# Editing a minibinder against ArsD

The starting design was a 94-residue minibinder that sat with two helices against ArsD, the arsenical resistance operon trans-acting repressor from an unclassified Sarcina. All structures and binding outcomes here are computational predictions, and none has been measured.

Target, possibly one domain of the protein: MKTIRVYDINLSPEMQPMDSEIGSEYRRVTTMLYTLGARGADTKYLNLHKDALTFMDSPAVQQIMRGDGMEGFPCMTADEEIIVTGRYPTNEEILEQLGADLSQLLAHPAAAFGASGCGGSCASCHVPGCGPSAGAN

Starting binder: GLSGKELAKLYFEFFRRMVKALKKEKGPEVTKEVVKFTQRVYEKAAKKALKENNIEETPEMKKAINFGYVRRGDVMEFYDSEGNLLKTVKLKSQ

Computed backbone of the complex, before any changes:
């Protein structure tokens, strides 16, 4: 299964208003990545201000940083192949990278609670040990 | 939530730990590259926000523009390296 990574450099996107472009795109992408991850996909959202070491572990990300610079972010890679640059990926673009694996992920919801981290959304983090949750349903 | 000062201190601590980890794992040249890139991201984001709102960059802002501020919705708060508030700017005018 492909490793899907979204690399973001936007400052504190979780603090942006929900109806702003950055705030809404951030929440949409992180929700999609978390949902797929909970079903067993290898997805991660990474942010420069928290995950710079991981940025510099990726030759694809280093290429973007040294080439397009800031204008190449956010970006998405799949198995270290650059798929999207300069914007958040659409949900369709994320799902297309899964290909045939998508049908299997949707048919057999994985019970990955407790093993997966929060996808960057507190509303999605109801698993014990996943750090603080702002609200419970 | 966190207050602006608490949030700024949290970001300074994350940055300090990132620099330490980069030096250990990637060496000084990669660390310098990442620090410069991060500072440019902060500076560009702040300058864009000020320009879009017709706000003139002040000497206090210049001291902090490349890492020493937080944005909380429509408010930017500029801090020194010790966490003291230097300037507060409201981005929505009118």
């Amino acid at each position: 299964m492909k490793t899907i990574r979204v690399y973001d450099i936007n400052l504190s996107p979780e603090m942006q208003p929900m109806d702003s472009e950055i705030g809404s795109e951030y929440r949409r992408v992180t929700t999609m990545l978390y949902t797929l991850g909970a079903r067993g996909a290898d997805t991660k959202y990474l942010n420069l201000h928290k995950d710079a070491l991981t940025f510099m572990d990726s030759p694809a990300v280093q290429q973007i940083m040294r080439g397009d610079g800031m204008e190449g972010f956010p970006c998405m890679t799949a198995d270290e192949e650059i798929i999207v640059t300069g914007r958040y990926p659409t949900n369709e673009e994320i799902l297309e990278q899964l290909g045939a694996d998508l049908s299997q992920l949707l048919a057999h919801p994985a019970a990955a609670f407790g093993a997966s981290g929060c996808g960057g959304s507190c509303a999605s983090c109801h698993v014990p040990g996943c750090g603080p949750s702002a609200g419970a349903n | 939530g966190l207050s602006g000062k608490e949030l700024a201190k949290l970001y300074f601590e994350f940055f300090r730990r990132m620099v330490k980890a980069l030096k250990k794992e990637k060496g000084p040249e990669v660390t310098k590259e990442v620090v410069k890139f991060t500072q440019r991201v902060y500076e560009k984001a702040a300058k864009k926000a000020l320009k879009e709102n017709n706000i003139e960059e002040t000497p206090e802002m210049k001291k902090a523009i490349n890492f020493g501020y937080v944005r909380r919705g429509d408010v930017m708060e500029f801090y020194d390296s010790e966490g003291n508030l230097l300037k507060t700017v409201k981005l929505k005018s009118q």

Binder helix 1 laid M18, L22, E25 and K26 along target A52 and L53. On helix 2, V30 and V34 met target M56, while F37 nestled among target I9, L48, M65, G69, M70 and F73. Binder K26, E33 and K44 formed salt bridges with target D57, R66 and E71, respectively.

## Trial 1: F14Q

F14Q, in helix 1, was predicted to be beneficial. The phenylalanine had only grazed target H49 and K50, and glutamine still brushed K50, while binder Y11 gained contact with target M15. A polar side chain may suit this lightly engaged site better. The variant became the working design.

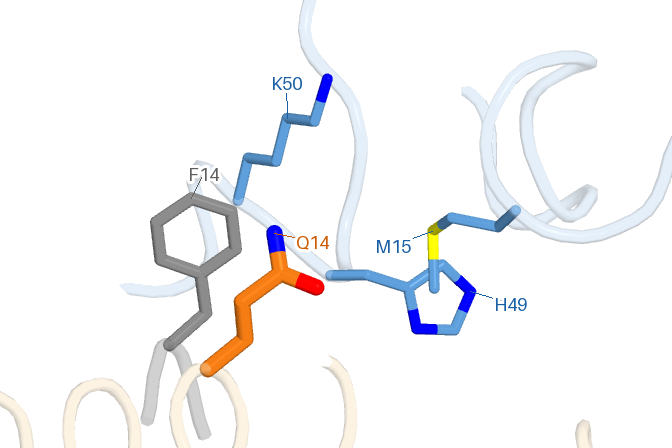
F14Q near target M15, H49 and K50, with the old side chain gray, the new one orange and target residues blue. Only one of the repeated predictions is pictured each time, with dashes for its possible hydrogen bonds; the text counts only contacts that most of the models share.

## Trial 2: Y11R+R40I

Y11R+R40I was expected to reduce affinity. In helix 1, tyrosine had rested against target M15 and hydrogen-bonded to its backbone; arginine only skimmed target L11 and M70. Position 40, in helix 2, moved from target M70 to M65. The binder docked differently, and neither edit could be blamed alone.

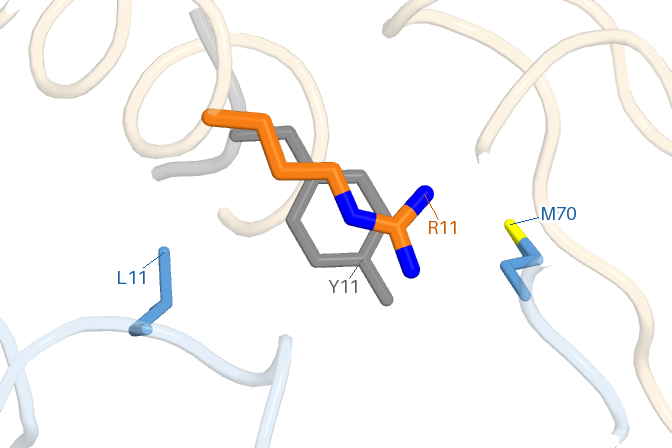
Y11R with target L11 and M70, the old binder overlaid on the new pose.

## Trial 3: Y11Q+F37I

Y11Q+F37I came out behind in the prediction. Glutamine held no lasting target contact, and isoleucine reached only M65 in the target's hydrophobic pocket. Binder K26, V41 and Y42 also lost contacts. An underfilled pocket is a plausible cause, though the edits were not separated here.

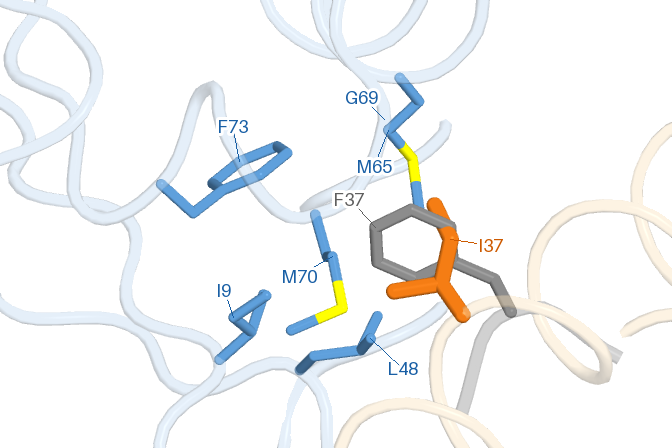
F37I among target I9, L48, M65, G69, M70 and F73.

## Trial 4: M18E+Y69W

M18E+Y69W was expected to enhance affinity. Methionine had touched only target A52, whereas glutamate lay along K50, D51 and A52 and hydrogen-bonded to the backbone of A52 and L53. A carboxylate is well suited to accepting such bonds from backbone amides. In strand 1, tryptophan met target L11 where tyrosine had met Q16. Either edit could have helped, and both entered the working design.

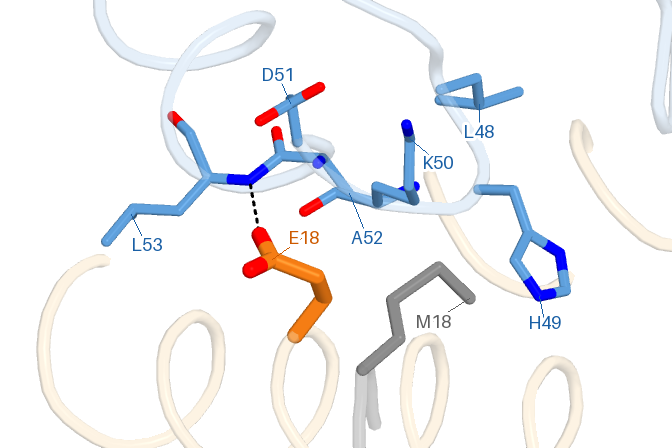
M18E beside target L48, H49, K50, D51, A52 and L53.

## Trial 5: L7T+L22R

L7T+L22R, both in helix 1, was expected to give a much weaker binder. Threonine lost leucine's contact with target M15. Arginine kept target L53 and M56 and formed a salt bridge with D57, but gave up A52, and the binder shifted. The new charge pair apparently could not offset the loss of the leucines.

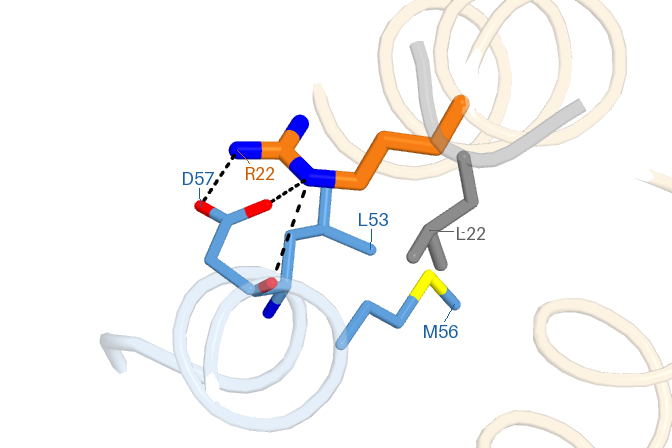
L22R with target L53, M56 and D57, the old binder overlaid on the new pose.

## Trial 6: E18L+V41L

E18L+V41L was predicted to be deleterious. Leucine at 18 touched only target A52, and its side chain could not make glutamate's hydrogen bonds. In helix 2, leucine at 41 retained target I9 and M70 but lost L11. Either loss may have mattered.

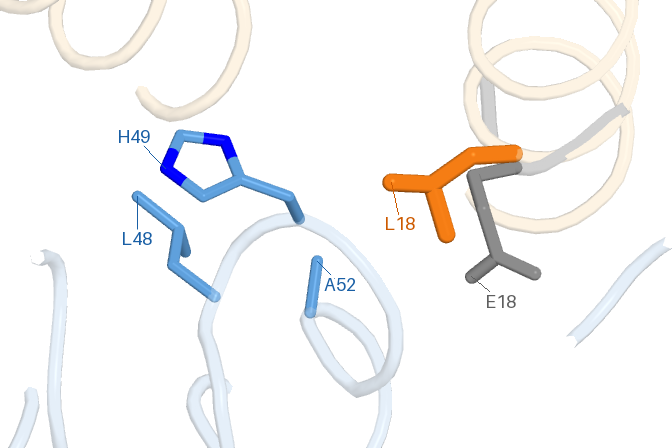
E18L with target L48, H49 and A52, the old binder overlaid on the new pose.

## Trial 7: E18Y+V41N

E18Y+V41N fell far behind in the prediction, and the binder could not be placed reliably. The pair removed the carboxylate that had bonded to the target backbone and made a polar site of the valine facing target I9, L11 and M70. Their separate effects were unknown.

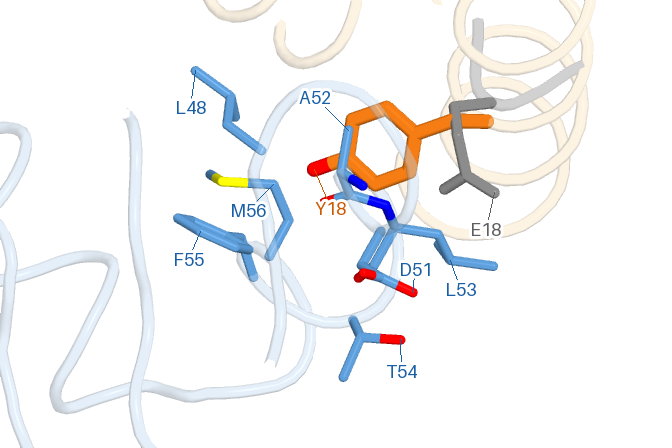
E18Y near target A52, L53 and their neighbors, the variant overlaid on the earlier pose.

## Trial 8: Y11N+T38I

Y11N+T38I came out ahead in the prediction. Tyrosine had engaged target S12, E14 and H49, while asparagine merely brushed M15. In helix 2, isoleucine kept threonine's contact with target L48 and added H49, which binder V41 and Y42 now also reached. Binder E18 lost its bond to the target L53 backbone. Closer nonpolar packing around H49 may have outweighed the losses, although neither edit was tested alone. Both joined the working design.

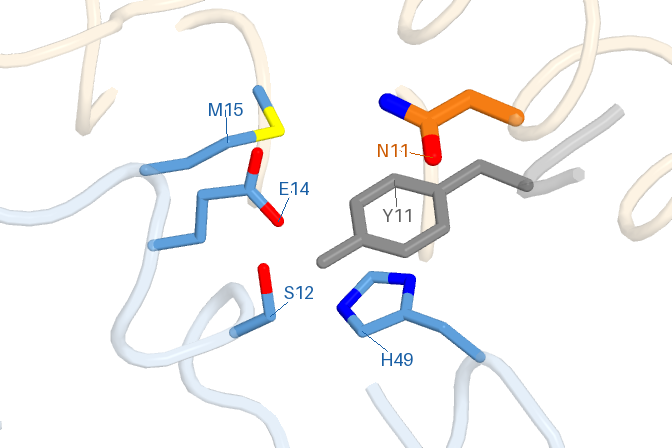
Y11N near target S12, E14, M15 and H49.

## Trial 9: F37I

F37I on its own was predicted to be strongly deleterious, and no dependable binding mode emerged. Phenylalanine had spanned the target pocket from I9 and L48 to M70 and F73. As trial 3 had suggested, a shorter, branched side chain probably could not fill it.

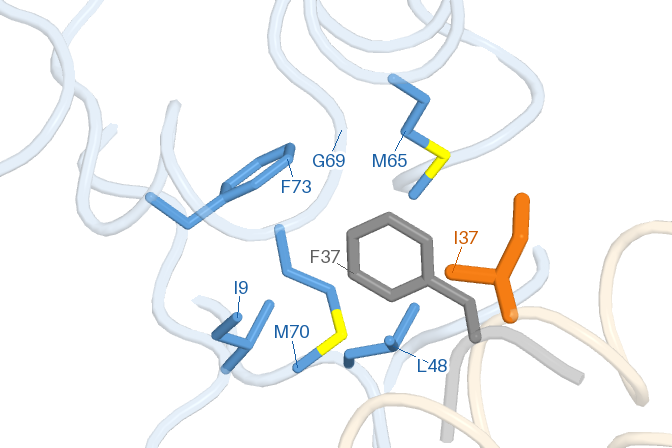
F37I with target I9, L48, M65, G69, M70 and F73.

## Trial 10: G73N

G73N was expected to reduce affinity sharply. This loop glycine had grazed target M18; asparagine instead skimmed S20, E21 and I22 in a different docking arrangement. Such faint contacts did not explain the drop, though the loop may need glycine's backbone freedom.

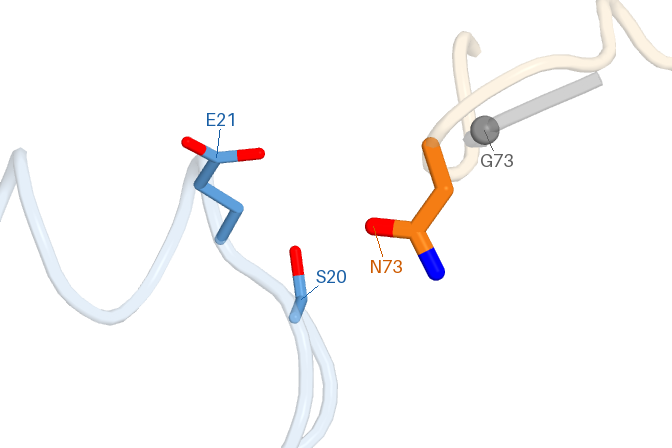
G73N with target S20 and E21, the old binder overlaid on the new pose.

## Trial 11: V34E

With V34E, the design was expected to be a far weaker binder, and its placement became uncertain. Valine in helix 2 had sat against target M56, a nonpolar environment where burying a charge would likely be costly.

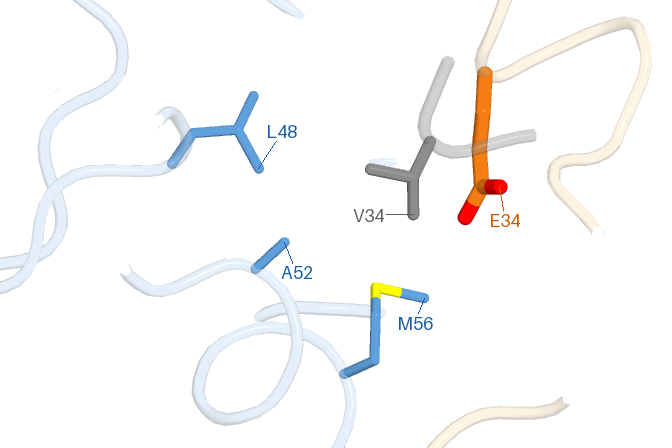
V34E near target L48, A52 and M56, the variant overlaid on the earlier pose.

## Trial 12: E33Q

E33Q came out far behind in the prediction. Glutamate in helix 2 had formed a salt bridge with target R66. Glutamine only grazed target M56, with the binder in another orientation. Since the side chains are similar in size, the charge was probably what mattered.

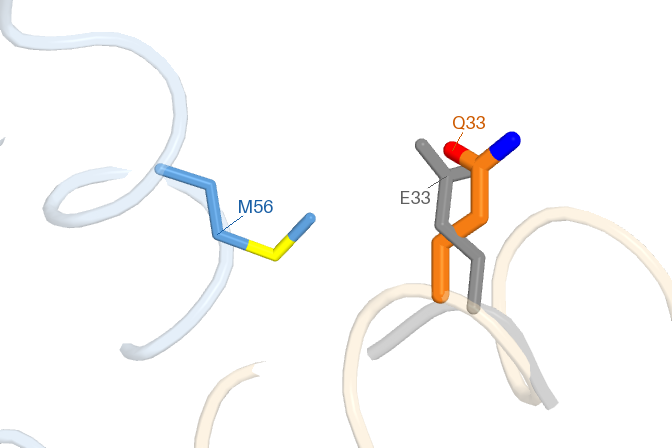
E33Q with target M56, the old binder overlaid on the new pose.

## Trial 13: Q94M

Q94M, at the C-terminus, was predicted to be highly deleterious. Glutamine had lightly touched target P17, M18 and D19, while methionine found no stable partner. The binder shifted, and its L7, R40 and V41 lost contacts. The weak original contacts did not account for so large an effect.

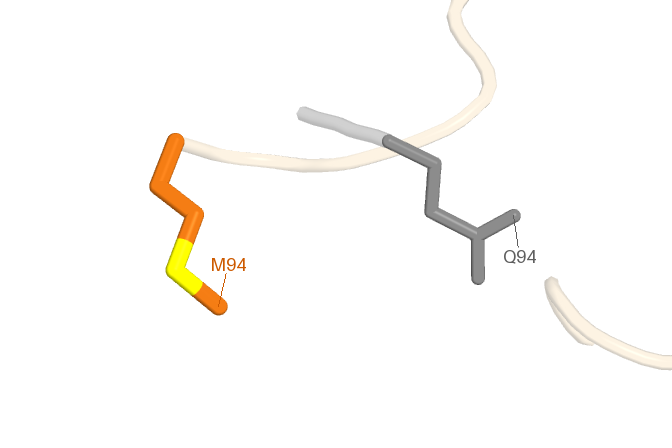
Q94M, the old binder overlaid on the new pose, with no target residue near enough to draw.

## Trial 14: E18M+F37Y

E18M+F37Y was expected to reduce affinity greatly, and left no trustworthy model of the complex. Methionine removed the carboxylate that had bonded to the target A52 backbone, and tyrosine added a hydroxyl to the pocket-filling ring. Earlier designs had docked with methionine at 18, which casts suspicion on the hydroxyl without isolating it.

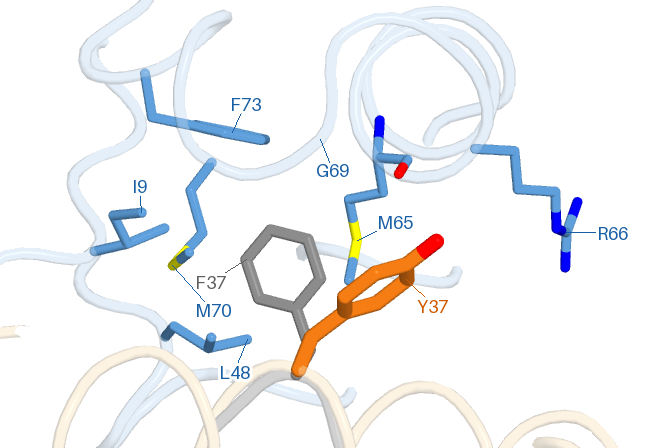
F37Y among target I9, L48, M65, R66, G69, M70 and F73, the variant overlaid on the earlier pose.

## Trial 15: E18R

E18R was expected to make a much weaker binder. Arginine hydrogen-bonded to the backbone of target H49, replacing glutamate's bond to A52 and contact with K50. Binder L7 and Q14 also lost contacts. This lone edit suggested that the site prefers an acceptor to a positively charged donor.

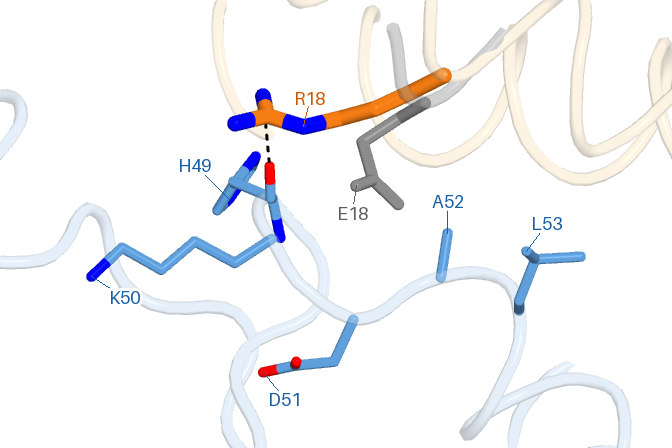
E18R beside target H49, K50, D51, A52 and L53.

## Trial 16: A21T+V34S

A21T+V34S trailed far behind in the prediction, with no credible docking. Alanine in helix 1 had just reached target L53, and valine had covered target M56. Losing that nonpolar cover would fit the V34E result, but threonine may also have contributed.

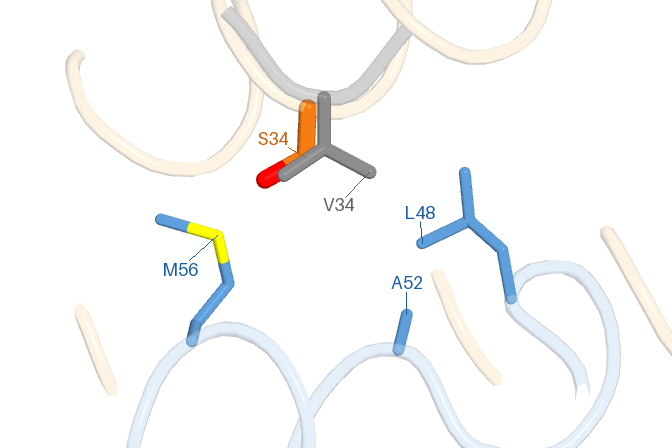
V34S near target L48, A52 and M56.

## Trial 17: R40D+A45I

R40D+A45I, both in helix 2, was predicted to be severely deleterious, and the binding position was unresolved. Arginine had lain against target M70, and alanine had grazed target L11. Aspartate may have been too short or isoleucine too bulky; the pair could not distinguish these possibilities.

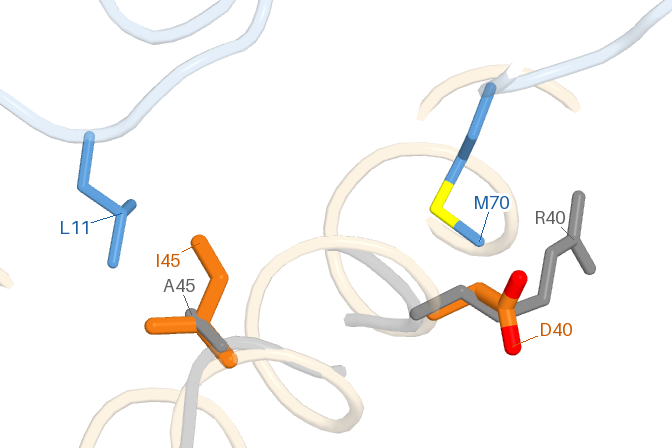
R40D+A45I with target L11 and M70, the variant overlaid on the earlier pose.

## The best design

The design from trial 8, carrying Y11N+F14Q+M18E+T38I+Y69W, was the best overall. It had a confidently modelled interface and was expected to be a much stronger binder than the start.

Final binder: GLSGKELAKLNFEQFRREVKALKKEKGPEVTKEVVKFIQRVYEKAAKKALKENNIEETPEMKKAINFGWVRRGDVMEFYDSEGNLLKTVKLKSQ

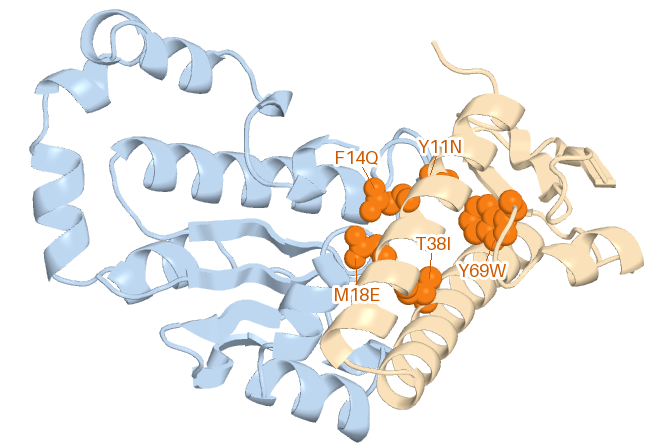
The final complex, with the target pale blue, the binder pale orange and the changed side chains as orange spheres.

## What this target wants

The predictions favor a hydrophobic core on binder helix 2: phenylalanine at 37 in the pocket formed by target I9, L48, M65, G69, M70 and F73, and valine at 34 against target M56. Around it, they favor an acid at 33 for target R66 and glutamate at 18 for the backbone of target A52. Position 14 did better as glutamine than as phenylalanine.

Support for binder L7, N11, L22, I38, R40, V41 and W69 came only from paired edits and contacts. The salt bridges from binder K26 and K44 to target D57 and E71 persisted but were never tested.

The predictions argue against shrinking F37, making 34 polar, neutralizing E33 or reversing the charge at 18. Even lightly engaged positions deserve care, since replacing binder G73 or Q94 sharply lowered predicted affinity.